# Fitting a nanobody to a DUF3892 domain-containing protein

Let's begin with the surface our nanobody covers. On the target, a DUF3892 domain-containing protein, it is a helix and its adjoining strand and loop, where charged side chains surround a small hydrophobic patch. Everything we say about structures and binding comes from computational prediction, not measurement.

Here is the target: MNSAEREEVVAVRKNDEGDIIAFKFATGREVDYKEAQLMAKAEQINNVSVIKGKDGDDHLRSNPDGTKANNLDQLPLF

And here is the starting nanobody: QVQLQESGGGLVQAGGSLRLSCAASGSSDSISSAGWYRQAPGKEREFVAAILSSGTTLYADSVKGRFTISRDNAKNTVYLQMNSLKPEDTAVYYCAVIGESNRSRFYWGQGTQVTVSS

Computed backbone of the complex, before any changes:
Amino acid sequence: MNSAEREEVVAVRKNDEGDIIAFKFATGREVDYKEAQLMAKAEQINNVSVIKGKDGDDHLRSNPDGTKANNLDQLPLF
Amino acid sequence: QVQLQESGGGLVQAGGSLRLSCAASGSSDSISSAGWYRQAPGKEREFVAAILSSGTTLYADSVKGRFTISRDNAKNTVYLQMNSLKPEDTAVYYCAVIGESNRSRFYWGQGTQVTVSS
Repeated sequence: MNSAEREEVVAVRKNDEGDIIAFKFATGREVDYKEAQLMAKAEQINNVSVIKGKDGDDHLRSNPDGTKANNLDQLPLF
Repeated sequence: QVQLQESGGGLVQAGGSLRLSCAASGSSDSISSAGWYRQAPGKEREFVAAILSSGTTLYADSVKGRFTISRDNAKNTVYLQMNSLKPEDTAVYYCAVIGESNRSRFYWGQGTQVTVSS
């Protein structure tokens, strides 16, 4: 249970306003947005980063990998 | 609302050990997940370690093998055992907690100073 077992996001849950509120990983593990922020800060989620938004809050987004800048919004819903 | 009290900081020589504690009190809420962050002067707060609701532990690369996060649910307390301390570990260490009753926000402690002399 360390950095060698980094998670891959395979689905997201959104609220009625379209905001991501939870993540599902390929292992089957589900975490809410705040736990995902903890994990991303620990580099435990492949291709996801924490960035500081203009509002001063931390946000999660996909790393640029040459395909799309924000792949999280295109994941299946669960 | 969760009230957090960090303790266990202090001055230690390089190679030494400290154990930080973060006790949640002031309500019946339980710790769901917790993390430790640190901030050195002139730097941004950085992640150190976390323990998730599943029991999974996470560590920044800079502390792996030296620090161990754990919790005691009966005492509603999270610990950070810090071994083989280095001067670069000098920082204010902050506990962040997600409570079981309000999983949408972090509760932050006030911080405890760790100073490692060479």

The target's helix presents Lys34, Glu35, Gln37, Leu38, Met39, Lys41 and Ala42, its strand Arg29 and Asp32, and its loop Glu43 and Gln44. We number each chain sequentially, and build every mutant on the current lead, our best design so far.

## 1. S33A and L58T

We classify S33A with L58T as affinity-reducing in the prediction. Binding loop CDR1 loses a hydroxyl, and CDR2 trades a leucine for something smaller and more polar. Neither the start nor the mutant docks convincingly, so contacts cannot tell us why.

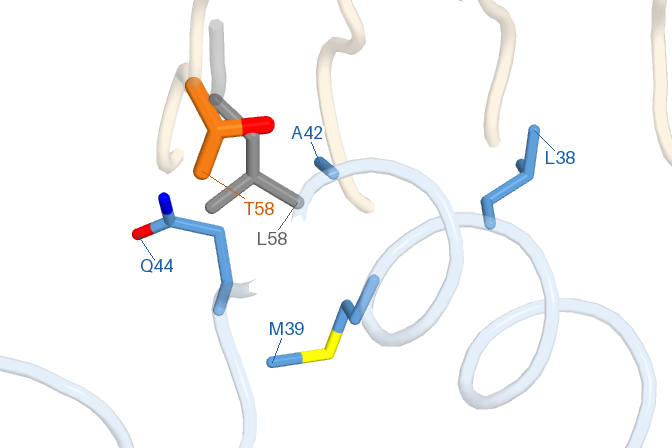
L58T is shown with target Leu38, Met39, Ala42 and Gln44, the old side chain gray, the new one orange and the target's residues blue. Here and below, any dashes link polar atoms that lie close in one sampled model; only those that persist from model to model count as bonds in the text.

## 2. S33L and Y59R

With S33L and Y59R, predicted affinity will probably decrease. We add hydrophobic bulk to CDR1 and positive charge to CDR2, but again have no reliable pose to interpret.

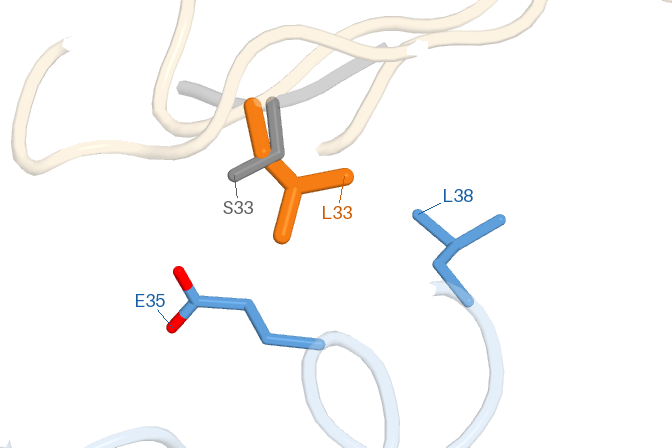
S33L with target Glu35 and Leu38.

## 3. S101R and N102D

Predicted affinity for the S101R, N102D mutant goes up. We now have a credible pose, yet neither new CDR3 residue holds a lasting target contact. Perhaps the opposite charges help shape the loop. We carry both forward in the current lead.

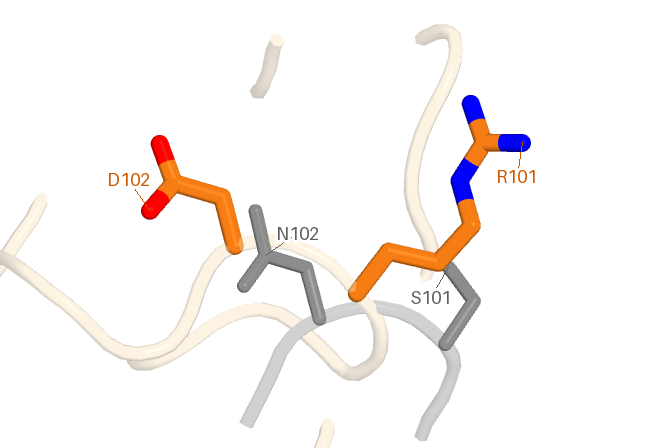
S101R and N102D, with no target residue near enough to draw.

## 4. S33R and A34S

The prediction classes S33R with A34S as affinity-reducing. The lead's Ser33 hydrogen-bonds to target Glu35, and its Ala34 grazes target Leu38. Arginine might seem a natural partner for glutamate, but the pose becomes uncertain, possibly for lack of room.

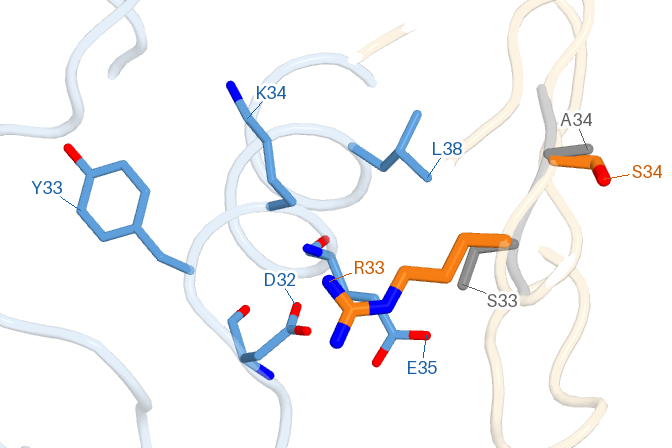
S33R and A34S, overlaid on the lead's pose, with target Asp32, Lys34, Glu35 and Leu38.

## 5. R103D and S104D

With R103D and S104D, we expect affinity to decrease sharply. In CDR3, Arg103 forms a salt bridge with target Asp32, while Ser104 brushes target Lys34. The mutant has no dependable pose, plausibly because attraction to Asp32 turns into repulsion.

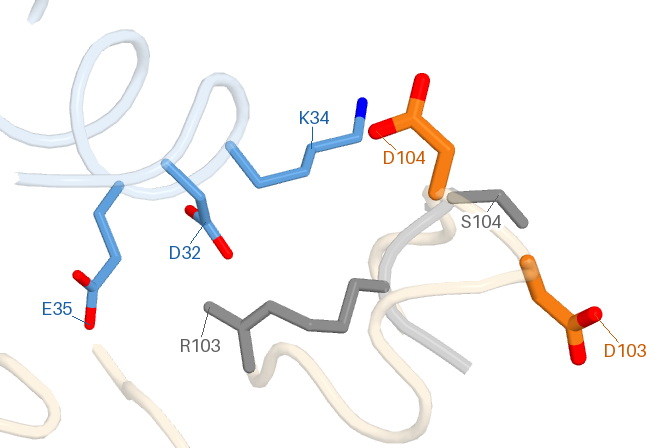
R103D and S104D, overlaid on the lead's pose, with target Asp32, Lys34 and Glu35.

## 6. R105P and F106Y

Predicted affinity for R105P with F106Y goes far down. The lead's Arg105 only skims target Lys34, but its Phe106 rests against target Lys34, Gln37 and Leu38. Docking becomes unreliable: proline may distort the loop, or the added hydroxyl may suit that contact poorly.

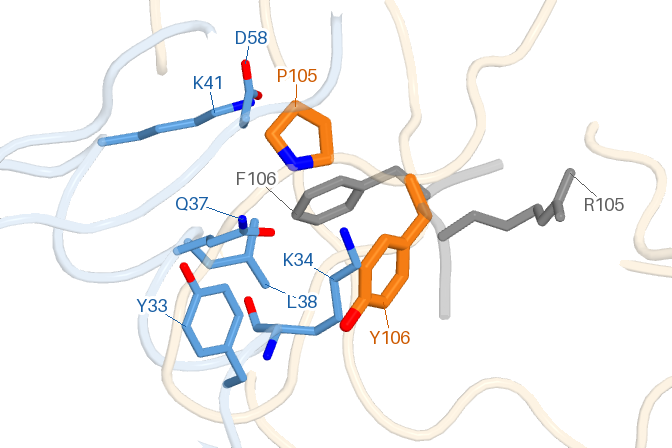
R105P and F106Y, overlaid on the lead's pose, with target Lys34, Gln37, Leu38 and Lys41.

## 7. S53Y and S104R

S53Y with S104R is computed to be affinity-reducing. The lead's Ser53 hydrogen-bonds to target Glu35, partly through backbone, whereas the mutant cannot be placed confidently. Tyrosine may crowd that arrangement, and the new arginine may repel target Lys34.

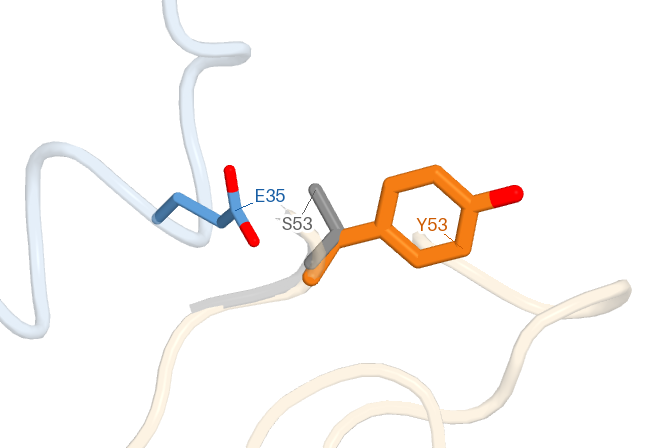
S53Y with target Glu35.

## 8. S32K and L52T

Given S32K and L52T, modelled affinity will probably fall steeply. The lead's Ser32 hardly reaches target Glu35, while its Leu52 lies against target Glu35 and Met39. No clear pose survives, perhaps because threonine cannot supply leucine's hydrophobic reach.

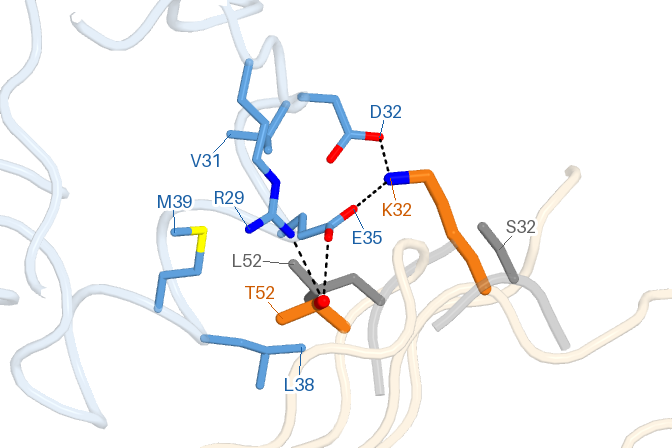
S32K and L52T with target Asp32, Glu35, Leu38 and Met39.

## 9. S32E and A34M

Predicted affinity for S32E with A34M drops greatly. Two small residues that lightly touch target Glu35 and Leu38 become long ones, and the placement turns doubtful. Repulsion from Glu35 or crowding by methionine could be responsible.

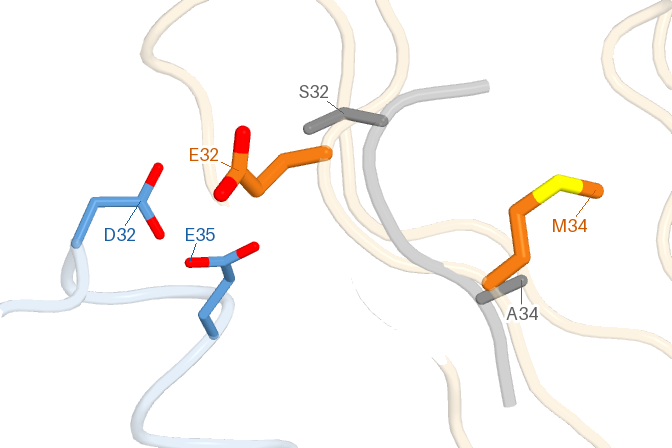
S32E and A34M, overlaid on the lead's pose, with target Asp32 and Glu35.

## 10. L52K and T56Q

We class L52K with T56Q as strongly affinity-reducing in the model. The lead's Thr56 just grazes target Arg29, and its Leu52 covers target Glu35 and Met39. The mutant finds no convincing pose. Both Leu52 replacements suggest a need for hydrophobic packing, though neither comes alone.

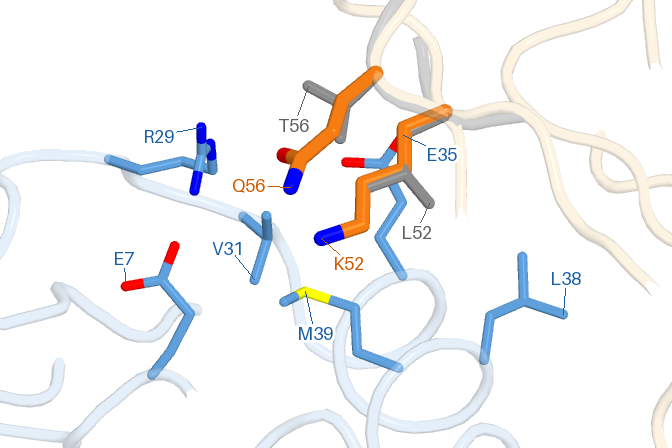
L52K and T56Q, overlaid on the lead's pose, with target Arg29, Glu35 and Met39.

## 11. S53T and L58A

With S53T and L58A, expect a large decrease in affinity. The lead's Leu58 nestles against target Met39, Ala42 and Gln44. Alanine may leave a gap there, while threonine's extra methyl may disturb the hydrogen bonds to target Glu35. The resulting pose is uncertain.

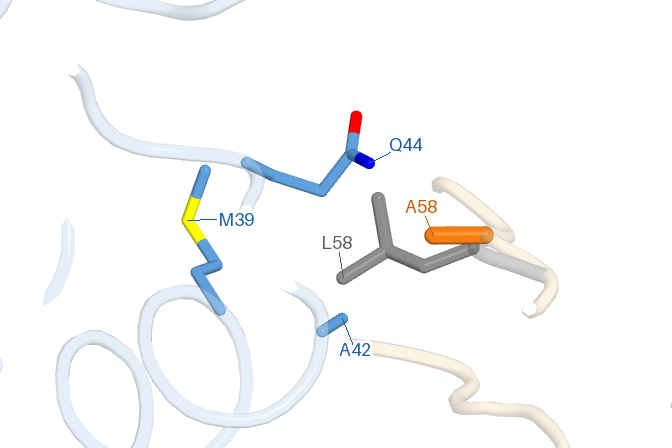
L58A, overlaid on the lead's pose, with target Met39, Ala42 and Gln44.

## 12. S104G and R105L

Predicted affinity for S104G with R105L goes down. Both original residues merely brush target Lys34, so contacts hardly explain why the mutant lacks a reliable pose. A change in CDR3's shape is one possibility.

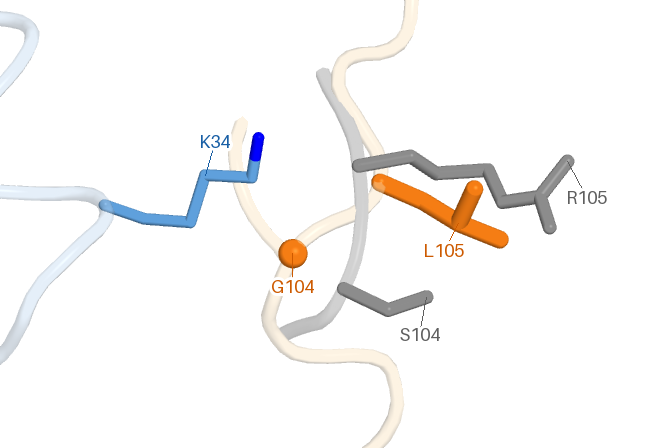
S104G and R105L, overlaid on the lead's pose, with target Lys34.

## 13. L58Y and F106Q

Our predicted classification for L58Y with F106Q is affinity-reducing. Both original side chains lean on the target helix, and the mutant has no settled placement. Tyrosine may be too bulky beside target Met39, and glutamine lacks the ring that meets target Leu38.

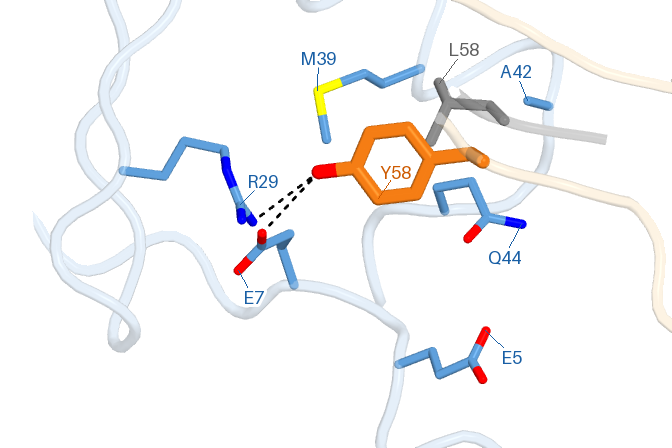
L58Y with target Arg29, Met39, Ala42 and Gln44.

## 14. S32A and G99L

With S32A and G99L, predicted affinity will probably stay put. Binder position 32 gives up its faint touch on target Glu35, and position 99 makes no consistent contact before or after. Binder Arg103 gains a salt bridge to Glu35 without evident net benefit, so we keep the current lead.

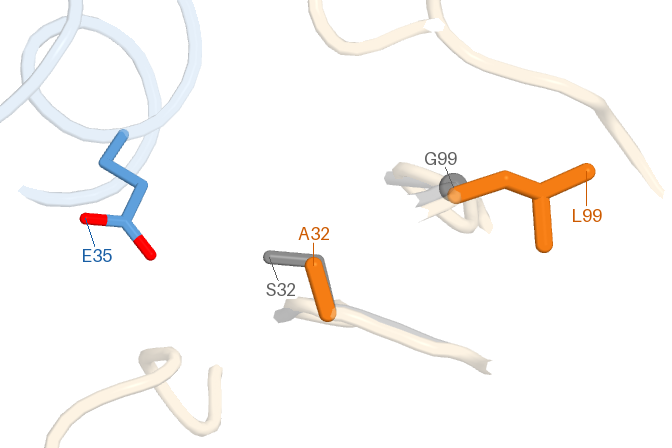
S32A and G99L with target Glu35.

## 15. S104A and F106M

Predicted affinity for S104A with F106M falls a long way. We replace a serine that skims target Lys34 and a ring that lies along the helix, and the pose loses definition. Flexible methionine may be a poor substitute for that flat ring, though we cannot separate the two mutations.

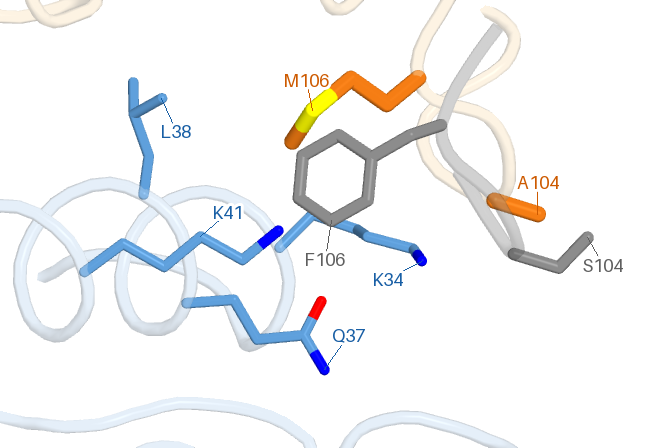
S104A and F106M with target Lys34, Gln37, Leu38 and Lys41.

## 16. S33A and I98T

S33A with I98T is predicted to be strongly affinity-enhancing. Binder Ala33 loses serine's hydrogen bond to target Glu35 but still sits against it. In CDR3, Ile98 contacts target Lys34, Glu35 and Leu38, whereas Thr98 keeps only Lys34. Elsewhere, binder Leu58 trades target Gln44 for Leu38, binder Tyr37 leaves target Lys41, and binder Phe106 leaves target Gln37.

Smaller side chains may let the helix seat better. S33A also appears in our first mutant, with a different partner and background, so neither mutation earns the credit alone. Both join the current lead.

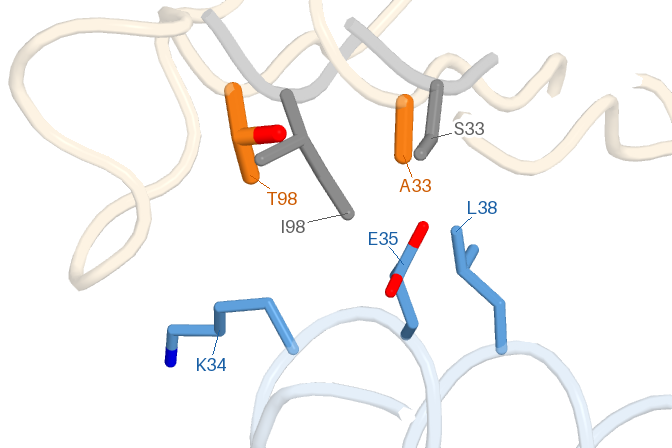
S33A and I98T with target Lys34, Glu35 and Leu38.

## 17. G35K and T98N

With G35K and T98N, affinity is expected to decrease sharply. The lead's Gly35 just reaches target Leu38, and its Thr98 rests on target Lys34. The mutant docks unconvincingly; lysine may not fit where glycine sits, and asparagine may pack less well than threonine.

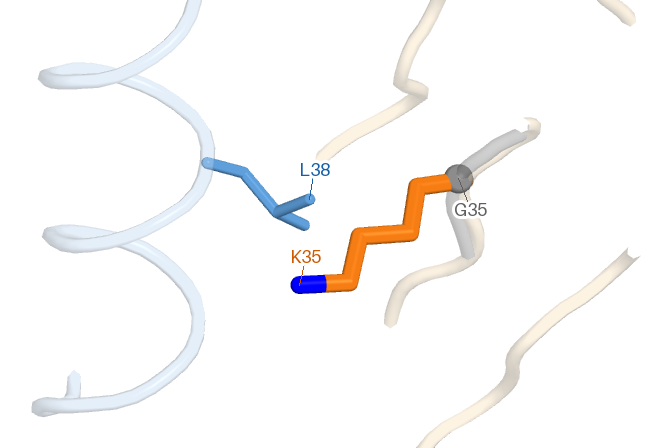
G35K, overlaid on the lead's pose, with target Leu38.

## What this target wants

Our best design carries S33A, I98T, S101R and N102D. It is predicted to bind far better than the start, with moderate confidence in its interface.

Here is its sequence: QVQLQESGGGLVQAGGSLRLSCAASGSSDSISAAGWYRQAPGKEREFVAAILSSGTTLYADSVKGRFTISRDNAKNTVYLQMNSLKPEDTAVYYCAVTGERDRSRFYWGQGTQVTVSS

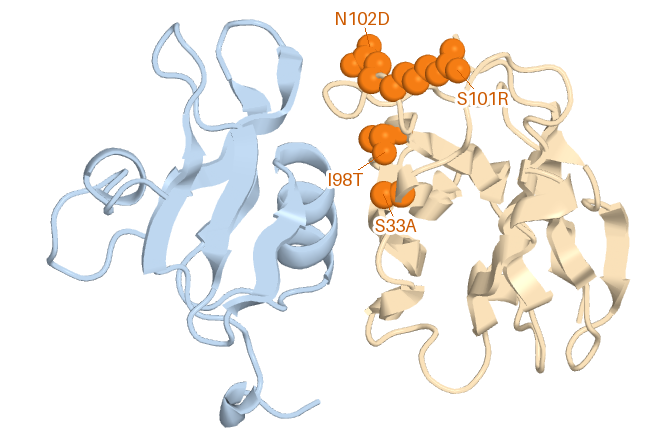
The whole final complex, with the target pale blue, the binder pale orange and the mutated side chains as orange spheres.

The predictions favor a hydrophobic cradle for the helix. The binder's Tyr37, Ala50, Leu52, Leu58 and Phe106 surround target Leu38, both leucines also cover target Met39, and binder Phe47 meets target Lys41 and Ala42. Compact binder residues, Ala33 and Thr98, sit against target Glu35 and Lys34.

Around that core, they favor polar partners: binder Ser53 and Thr56 hydrogen-bond to target Glu35 and Arg29 respectively, and binder Arg103 pairs with target Asp32. The binder's Arg101 and Asp102 are favored together despite making no steady contact. Its Asp61 remains near target Glu43, a like-charge pairing these mutants leave untested.

Because every mutant carries two mutations, our cautions are inferences. The predictions discourage bulk at binder positions 32 to 35 and 53, acidic residues at 103 and 104, and replacing Leu52, Leu58 or Phe106. They favor leaving the helix room to settle, even at the cost of a hydrogen bond.